The target is an antitoxin from Alphaproteobacteria, possibly a single domain of it: MPQVRAVPASDFSRNFGKYQDEAIKAGVINVTSHGRVVGAYLSATELEHFERLKRREREVLKIGELDDDTLAAIEAAEYGVEPR

The starting binder is an antibody Fv: VH: DVQLQESGPSLVKPSQTLSLTCSVTGDSIKGFVLSWIRKFPGNRLEYMGYVLPSGLAYYNPSLKSRISITRDTSKNQYYLDLNSVTTEDTATYYCANNDLDYWGQGTLVTVSA VL: DIVLTQSPATLSVTPGNSVSLSCRASQSIENFLHWYQQKSHESPRLLIKYASELESGIPSRFRGRGRGTRFRLSINSVETEDFGMYFCQQSWSLPLTFGGGTKLEIK

This is the structural model for those sequences.
Amino acid sequence: MPQVRAVPASDFSRNFGKYQDEAIKAGVINVTSHGRVVGAYLSATELEHFERLKRREREVLKIGELDDDTLAAIEAAEYGVEPR
Amino acid sequence: DVQLQESGPSLVKPSQTLSLTCSVTGDSIKGFVLSWIRKFPGNRLEYMGYVLPSGLAYYNPSLKSRISITRDTSKNQYYLDLNSVTTEDTATYYCANNDLDYWGQGTLVTVSA
Amino acid sequence: DIVLTQSPATLSVTPGNSVSLSCRASQSIENFLHWYQQKSHESPRLLIKYASELESGIPSRFRGRGRGTRFRLSINSVETEDFGMYFCQQSWSLPLTFGGGTKLEIK
Repeated sequence: MPQVRAVPASDFSRNFGKYQDEAIKAGVINVTSHGRVVGAYLSATELEHFERLKRREREVLKIGELDDDTLAAIEAAEYGVEPR
Repeated sequence: DVQLQESGPSLVKPSQTLSLTCSVTGDSIKGFVLSWIRKFPGNRLEYMGYVLPSGLAYYNPSLKSRISITRDTSKNQYYLDLNSVTTEDTATYYCANNDLDYWGQGTLVTVSA
Repeated sequence: DIVLTQSPATLSVTPGNSVSLSCRASQSIENFLHWYQQKSHESPRLLIKYASELESGIPSRFRGRGRGTRFRLSINSVETEDFGMYFCQQSWSLPLTFGGGTKLEIK
């Protein structure tokens, strides 16, 4: 299970090497300013995973951009095709 | 500005669930990281855990199977649930920001039959 | 868990005198050590962060020092409002832990 870590920006900047090492194990280091998350440092592995998820999200958006005629044709094919 | 206020029952029976609320006024809790801390009789402080804006939480391993920390952004509130309490859970409970530089007033919870 | 050991448990002082409180960590925490004051019926108040940085609004008679495993909080010319409990806290690793406290009381 990934470790959940929230680190003030001042902590992060004071010992970047420590948090870089922690990110290898935890995957993600959340960085806060005034008690609020302002960003995160991701391990290389977690960054690859994030990039894969972003690609899949873009693919879903492309499906959602199909025009109404195309969607109707797909629905008609699925609905009306059963020979039994 | 931002204020934190703990609330909930002051008396809980053993084996029940202790449930507390931290109400936040003066700003939205969106993006905020909130911690819970308790102080036992005899002045021992224990860090209980925190919850991230995503809803993911960290729990002290000493409490891991019994504790839940959650929030509801629409009510601007955080919640602490501690299951299966014993008299050893009698303490003053505090909510605080991630840096532990701003704390609520605290609420005393007594666990007694 | 990182254990913080505070000494003495109780420290009696006449107002106007100076005192020093100790906190020792079970492993190096570099300067990730913070000091809190808690008076009766109040919440903890942050005094010093990162061993030596005075929190905004805290009087300059409070000073912190230390690095690694040994830390001290000094109060020059103790005032009557300074009596209460003092806790050290480490933020080097989770779970965050607190020392057992030093009670500062009037002599």

The heavy chain meets the target's strands and loops around Val4 to Pro8 and Gly35 to Val37, while the light chain mainly faces helical residues from Ser10 to Lys18. Binder residues are marked heavy or light, and numbering runs sequentially along each chain. Every structure and outcome here is computed, not measured.

## Trial 1

Heavy Pro53 rests on target Val37, heavy Asp99 on target Pro8, and light Leu94 on target Arg5. Could you say whether changing them to Glu, Leu and Val, respectively, is favourable?

No, it is predicted to be very unfavourable. No reliable binding pose emerges, so contacts cannot identify a culprit.

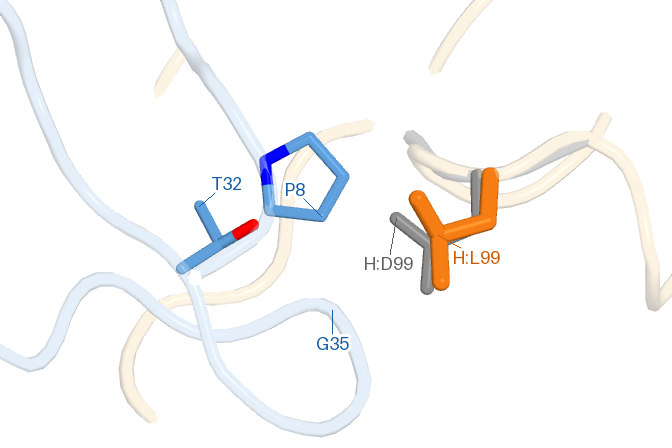
Heavy Asp99 to Leu, overlaid on the earlier pose, with the old side chain gray, the new one orange, and target Pro8, Thr32 and Gly35 blue. Only one of the repeated predictions is pictured each time, with dashes for its possible hydrogen bonds; the discussion ignores those that don't recur across predictions.

## Trial 2

Heavy Lys30's backbone hydrogen-bonds to target Arg36, and heavy Tyr50 bonds to the backbone of target Val4, Arg5 and Ala6. Would heavy Lys30 to Asp with Tyr50 to Arg lose grip?

Yes, the predicted grip loosens greatly. The pose is uncertain, but flexible, charged arginine may poorly replace a ring lying against target Val4.

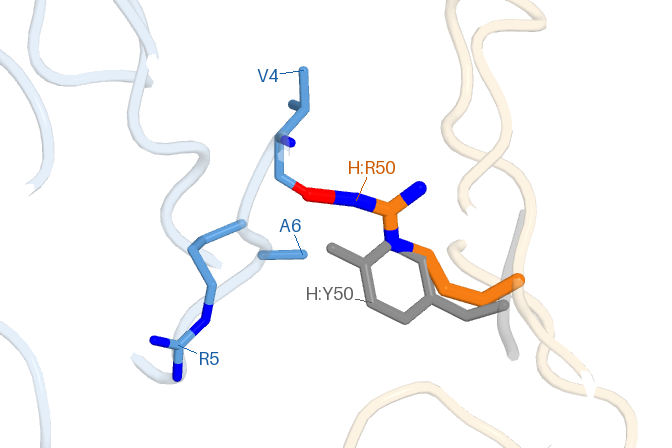
Heavy Tyr50 to Arg, beside target Val4, Arg5 and Ala6.

## Trial 3

Heavy Val33 pairs backbones with target Gly35, and heavy Asn98 grazes target Ala6 to Pro8 and Thr32. Do heavy Val33 to Arg and Asn98 to Phe push affinity up or down?

Far down, in the prediction. No dependable pose remains, perhaps because the larger side chains crowd the target's strands.

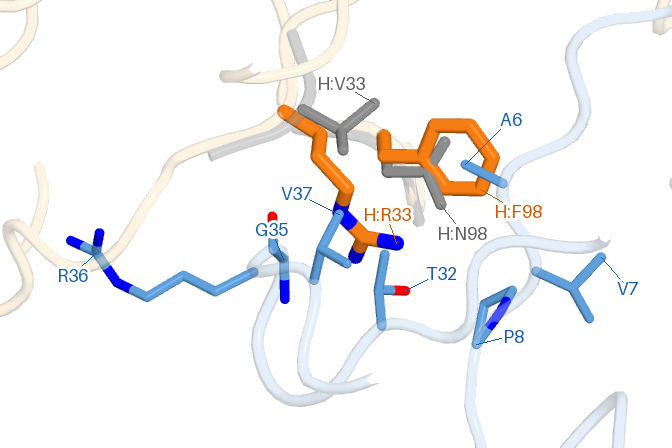
Heavy Val33 to Arg and Asn98 to Phe, overlaid on the earlier pose near target Pro8, Thr32 and Gly35.

## Trial 4

Heavy Gly31 to Leu, Phe32 to Val, Tyr50 to Asp and Asp99 to Tyr replace residues touching target Val37, Arg36, Val4 and Pro8, respectively. Gain, loss or wash?

A large predicted loss. With so much altered and no credible pose, the cause stays unresolved.

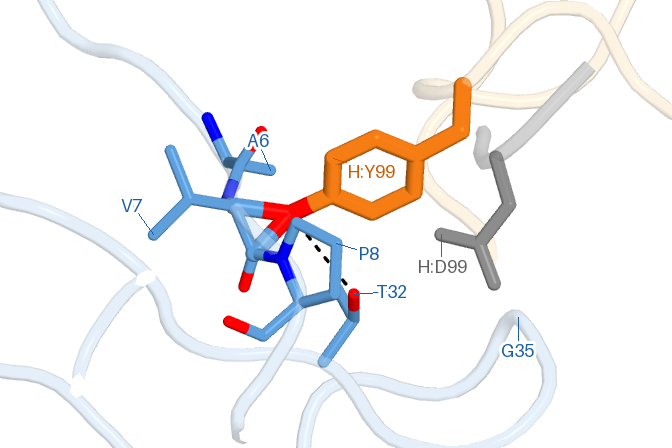
Heavy Asp99 to Tyr, near target Pro8, Thr32 and Gly35.

## Trial 5

Heavy Asp99 touches target Pro8, light Glu30 hydrogen-bonds to target Asn15, and light Leu94 meets target Arg5. Does changing them to Met, Phe and Phe leave less affinity than the incumbent, the best design so far?

Yes, far less is predicted. The complex is poorly defined; swapping acids for greasy groups may suit this polar surface badly.

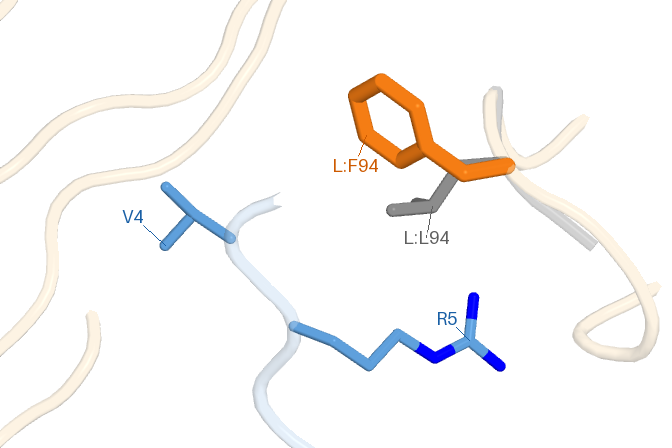
Light Leu94 to Phe, overlaid on the earlier pose beside target Val4 and Arg5.

## Trial 6

Heavy Tyr58 brushes target Val4, while light Phe32 lies against target Asp11 and Asn15. Is heavy Tyr58 to His with light Phe32 to Trp favourable?

No, it is computed to be strongly unfavourable. There is no trustworthy pose, though tryptophan may be too broad for its place against the helical surface.

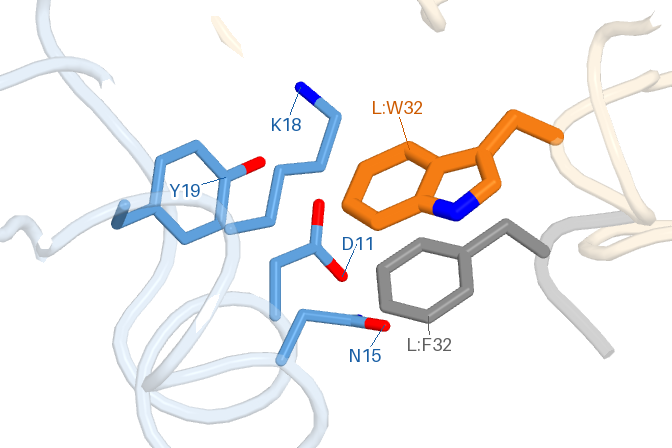
Light Phe32 to Trp, among target Asp11, Asn15, Lys18 and Tyr19.

## Trial 7

Heavy Leu52 covers target Val4, light Tyr50 hydrogen-bonds to target Ser10 and Asp11, and light Leu94 touches target Arg5. Would changing them to Arg, Gly and Phe loosen the grip?

Yes, the modelled grip weakens sharply. No clear pose forms. Glycine offers neither tyrosine's ring nor its hydroxyl, which plausibly contributes.

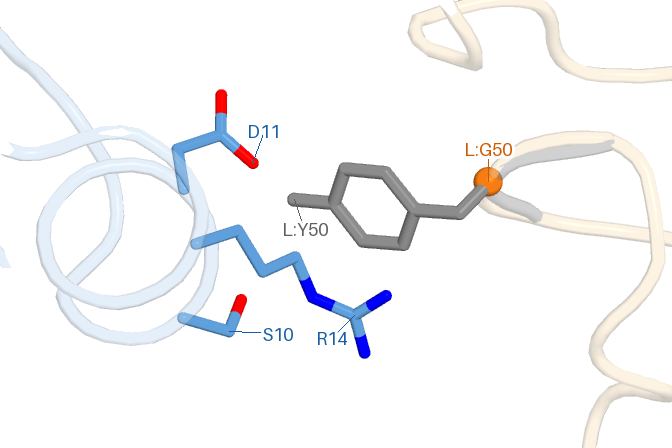
Light Tyr50 to Gly, overlaid on the earlier pose beside target Ser10, Asp11 and Arg14.

## Trial 8

Heavy Val33 to Ser alters the backbone partner of target Gly35, and light Leu94 to Phe the neighbour of target Arg5. Does affinity go up or down?

Predicted affinity goes far down, and the placement is unreliable. Serine has the same backbone groups, so lost valine bulk or crowding by phenylalanine may be responsible.

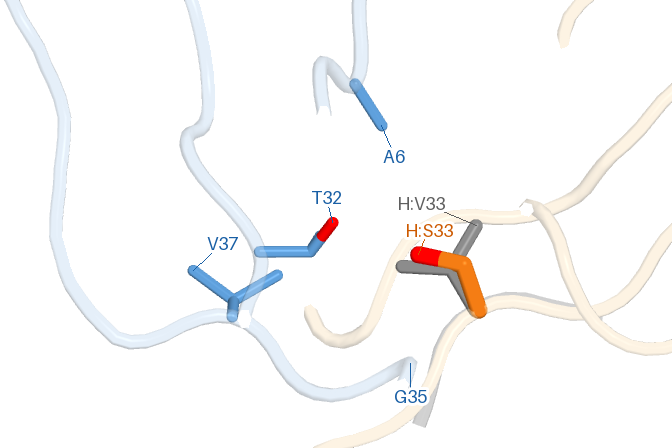
Heavy Val33 to Ser, overlaid on the earlier pose near target Thr32, Gly35 and Val37.

## Trial 9

Heavy Leu52 sits against target Val4, which heavy Ala57 only skims. Is heavy Leu52 to Pro with Ala57 to Val a gain, loss or wash?

A predicted loss. The pose is unsettled, possibly because proline constrains the loop that cradles target Val4.

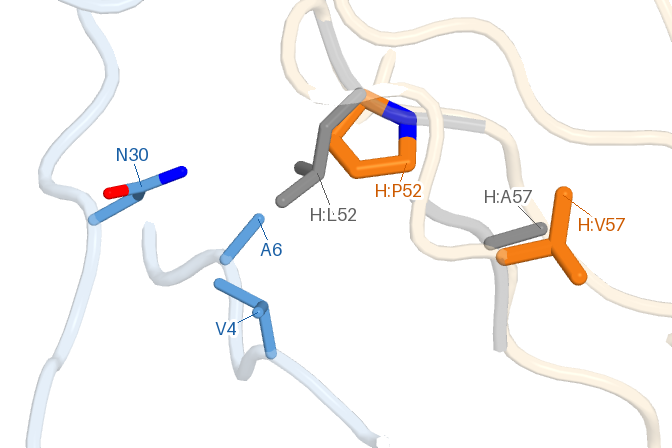
Heavy Leu52 to Pro and Ala57 to Val, near target Val4, Ala6 and Asn30.

## Trial 10

Heavy Gly31 pairs backbones with target Val37, heavy Leu52 touches target Val4, and light Phe32 covers target Asp11 and Asn15. Does changing them to Ser, Tyr and Leu retain less affinity?

Yes, the expected affinity is much lower. Reshaped packing on both chains could be why, but no firm pose confirms it.

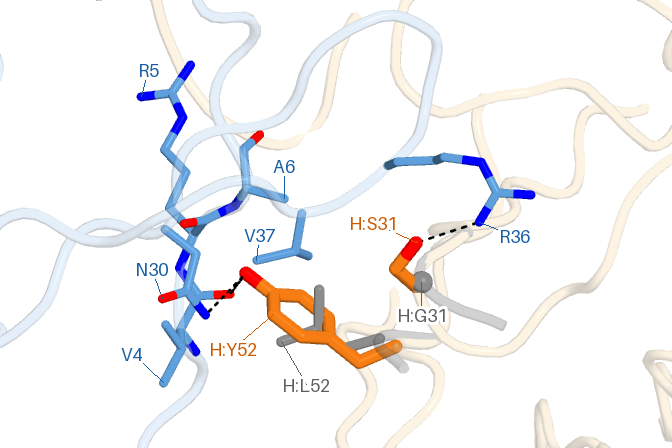
Heavy Leu52 to Tyr and Gly31 to Ser, near target Val4, Asn30 and Val37.

## Trial 11

Target Arg36 forms a salt bridge with heavy Asp27 and a hydrogen bond with heavy Lys30's backbone. Is heavy Asp27 to Gly with Lys30 to Tyr favourable?

It is predicted to be about neutral, so the incumbent stays. The bridge disappears, while the tyrosine keeps the backbone bond. Target Gly35 loses packing from heavy Phe32 but gains a hydrogen bond from heavy Asp99, which may compensate.

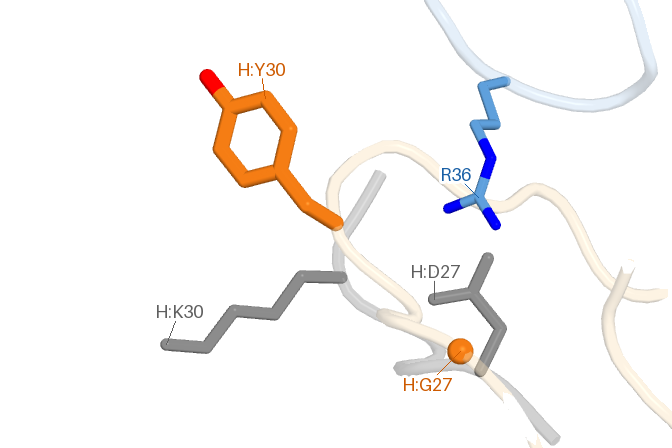
Heavy Lys30 to Tyr and Asp27 to Gly, beside target Arg36.

## Trial 12

Heavy Gly31, Val33 and Tyr50 all bond to target backbone, and light Phe32 meets target Asp11 and Asn15. Would changing them to Leu, Glu, Phe and Tyr lose grip?

Yes, the computed grip is far looser, with no convincing pose. Removing heavy Tyr50's hydroxyl or putting a charge at heavy position 33 could each be costly.

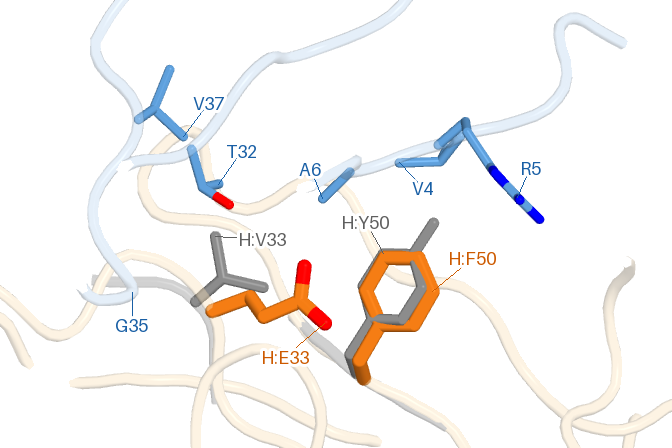
Heavy Tyr50 to Phe and Val33 to Glu, overlaid on the earlier pose near target Val4, Ala6 and Gly35.

## Trial 13

Heavy Tyr58 hardly reaches target Val4, and light Glu30 hydrogen-bonds to target Asn15. Which way do heavy Tyr58 to Gly and light Glu30 to Val push affinity?

Neither way, the prediction suggests, and the incumbent stands. Neither new residue holds a steady contact, and heavy Tyr50 loses its bond to target Ala6. Light Trp92 now leans on target Asn15, perhaps offsetting the losses.

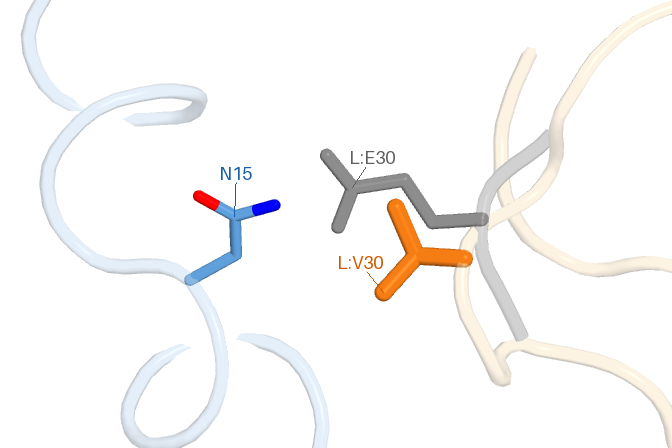
Light Glu30 to Val, beside target Asn15.

## Trial 14

Heavy Tyr58 to Phe changes a faint contact with target Val4, and heavy Asp99 to Phe replaces the acid against target Pro8. Gain, loss or wash?

A computed loss, without a dependable pose. Since heavy position 58 tolerates glycine in trial 13, losing the acid is the likelier cause.

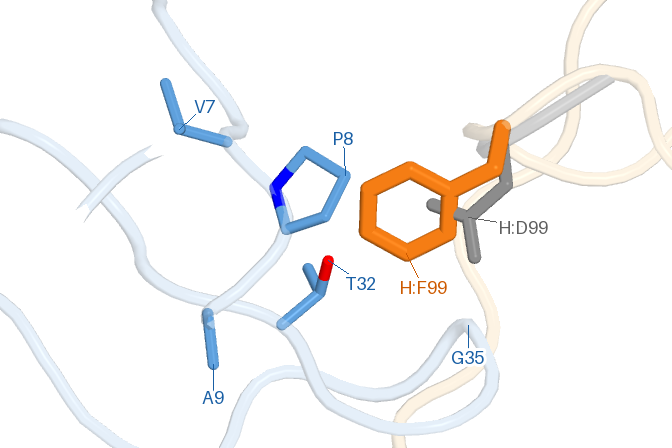
Heavy Asp99 to Phe, overlaid on the earlier pose near target Pro8, Thr32 and Gly35.

## Trial 15

Heavy Phe32 lies on target Gly35 and Arg36, light Asn31 has no lasting contact, and light Ser91 grazes target Asp11. Does heavy Phe32 to Tyr, with light Asn31 to Asp and Ser91 to Thr, retain less affinity?

No, it is predicted to hold more, and becomes the incumbent. Light Asp31 forms a salt bridge with target Arg14, which light Phe32 now also touches, and light Thr91 hydrogen-bonds to target Asp11. Heavy Tyr32 keeps the old packing. The new polar pairings probably help, though no mutation is tested alone.

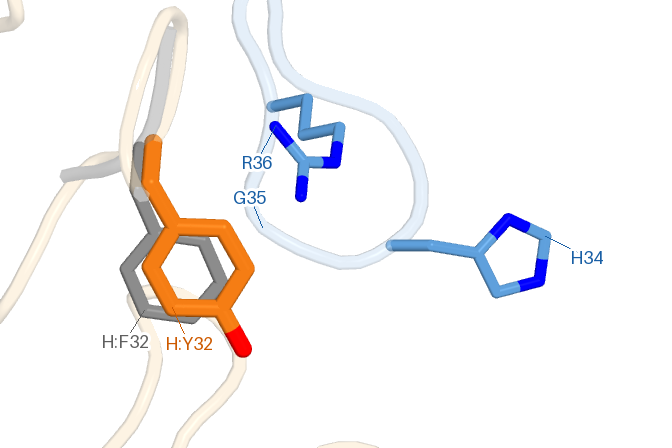
Heavy Phe32 to Tyr, beside target His34, Gly35 and Arg36.

## Trial 16

Heavy Val33 contacts target Thr32 and Gly35, heavy Tyr50 holds target Val4 and Ala6, and light Trp92 lies along target Lys18. Is changing them to Ile, Ile and Leu favourable?

No, the prediction is very unfavourable. The pose is doubtful; aliphatic side chains presumably cannot replace the broad rings or tyrosine's hydrogen bonds.

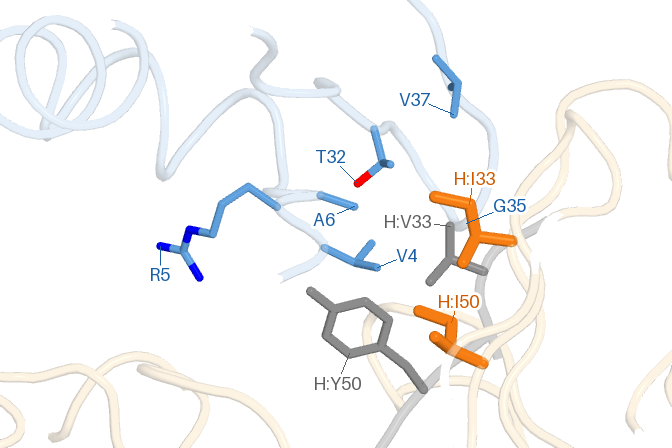
Heavy Val33 to Ile and Tyr50 to Ile, near target Val4, Ala6, Thr32 and Gly35.

## Trial 17

Heavy Tyr32 covers target Gly35 and Arg36, and heavy Asp99 touches target Pro8. Would heavy Tyr32 to Phe with Asp99 to Glu lose grip?

No, the predicted grip tightens, and both mutations carry forward. Heavy Glu99 packs against target Pro8, Ser33 and His34, and hydrogen-bonds to target Thr32 and the Gly35 backbone. Heavy Asn98 also settles against target Thr32. The restored phenylalanine touches the same residues as tyrosine, so glutamate's extra reach is the likelier explanation.

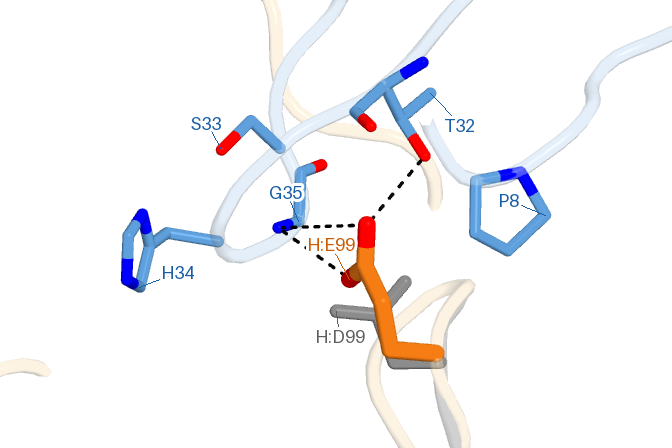
Heavy Asp99 to Glu, among target Pro8, Thr32, Ser33, His34 and Gly35.

## Trial 18

Heavy Gly31 pairs backbones with target Val37, heavy Phe32 covers target Gly35 and Arg36, heavy Ser54 has no stable contact, and heavy Asn98 hydrogen-bonds to target Thr32. Does changing them to Phe, Tyr, Asn and Val push affinity up or down?

Up, as modelled, giving a new incumbent. Heavy Phe31 and Tyr32 preserve the earlier contacts, and heavy Asn54 adds none. Heavy Val98 keeps the packing on target Thr32 without the hydrogen bond. Heavy Lys30's bond to target Arg36 and heavy Val33's packing on target Thr32 also vanish, so the contacts do not explain the gain.

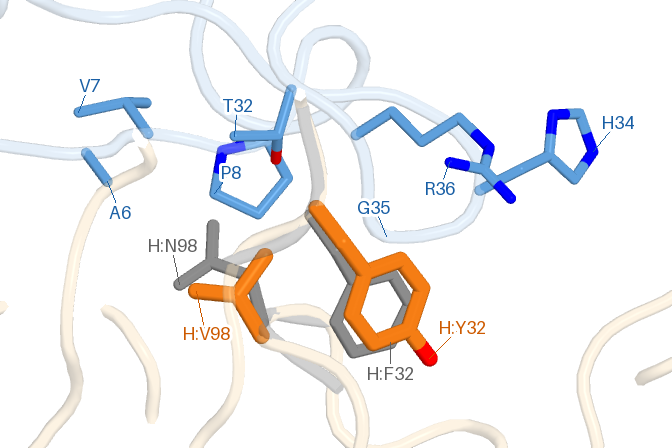
Heavy Asn98 to Val and Phe32 to Tyr, near target Pro8, Thr32, Gly35 and Arg36.

## What the predictions favour

The best design comes from trial 18 and builds on trials 15 and 17: VH: DVQLQESGPSLVKPSQTLSLTCSVTGDSIKFYVLSWIRKFPGNRLEYMGYVLPNGLAYYNPSLKSRISITRDTSKNQYYLDLNSVTTEDTATYYCANVELDYWGQGTLVTVSA VL: DIVLTQSPATLSVTPGNSVSLSCRASQSIEDFLHWYQQKSHESPRLLIKYASELESGIPSRFRGRGRGTRFRLSINSVETEDFGMYFCQQTWSLPLTFGGGTKLEIK

It carries heavy Gly31 to Phe, Phe32 to Tyr, Ser54 to Asn, Asn98 to Val and Asp99 to Glu, plus light Asn31 to Asp and Ser91 to Thr. It is predicted to bind far better than the start, with moderate confidence in its interface.

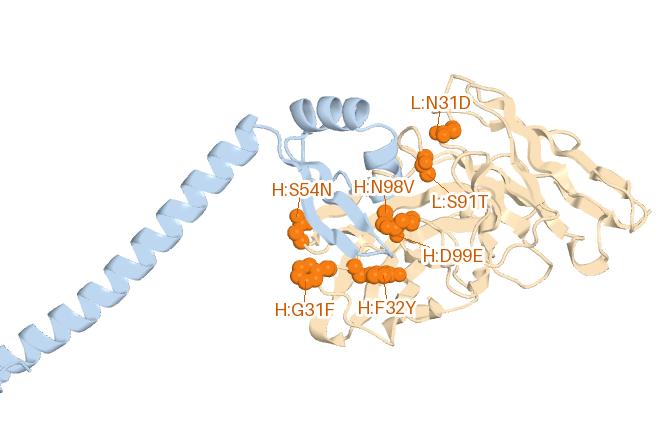
The final complex, with the target pale blue, the binder pale orange, and side chains that differ from the start as orange spheres.

On the heavy chain, the predictions favour backbone pairing from positions 31 and 33 to target Val37 and Gly35, with Phe or Tyr at 32 and valine at 33. They favour heavy Tyr50 for bonding to target backbone, heavy Leu52 against target Val4, and glutamate at heavy 99 to reach target Thr32 through Gly35.

On the light chain, they favour acids at 31 and 53 facing target Arg14, hydroxyls at 50 and 91 facing target Asp11, Phe at 32 against the helical surface, and Trp at 92 along target Lys18.

Heavy positions 27, 30 and 58 and light position 30 appear more forgiving. Every trial combines mutations, so individual blame is uncertain, but the predictions discourage replacing heavy Val33, Tyr50 or Leu52, replacing light Phe32 or Leu94, and putting a hydrophobic or aromatic side chain at heavy 99.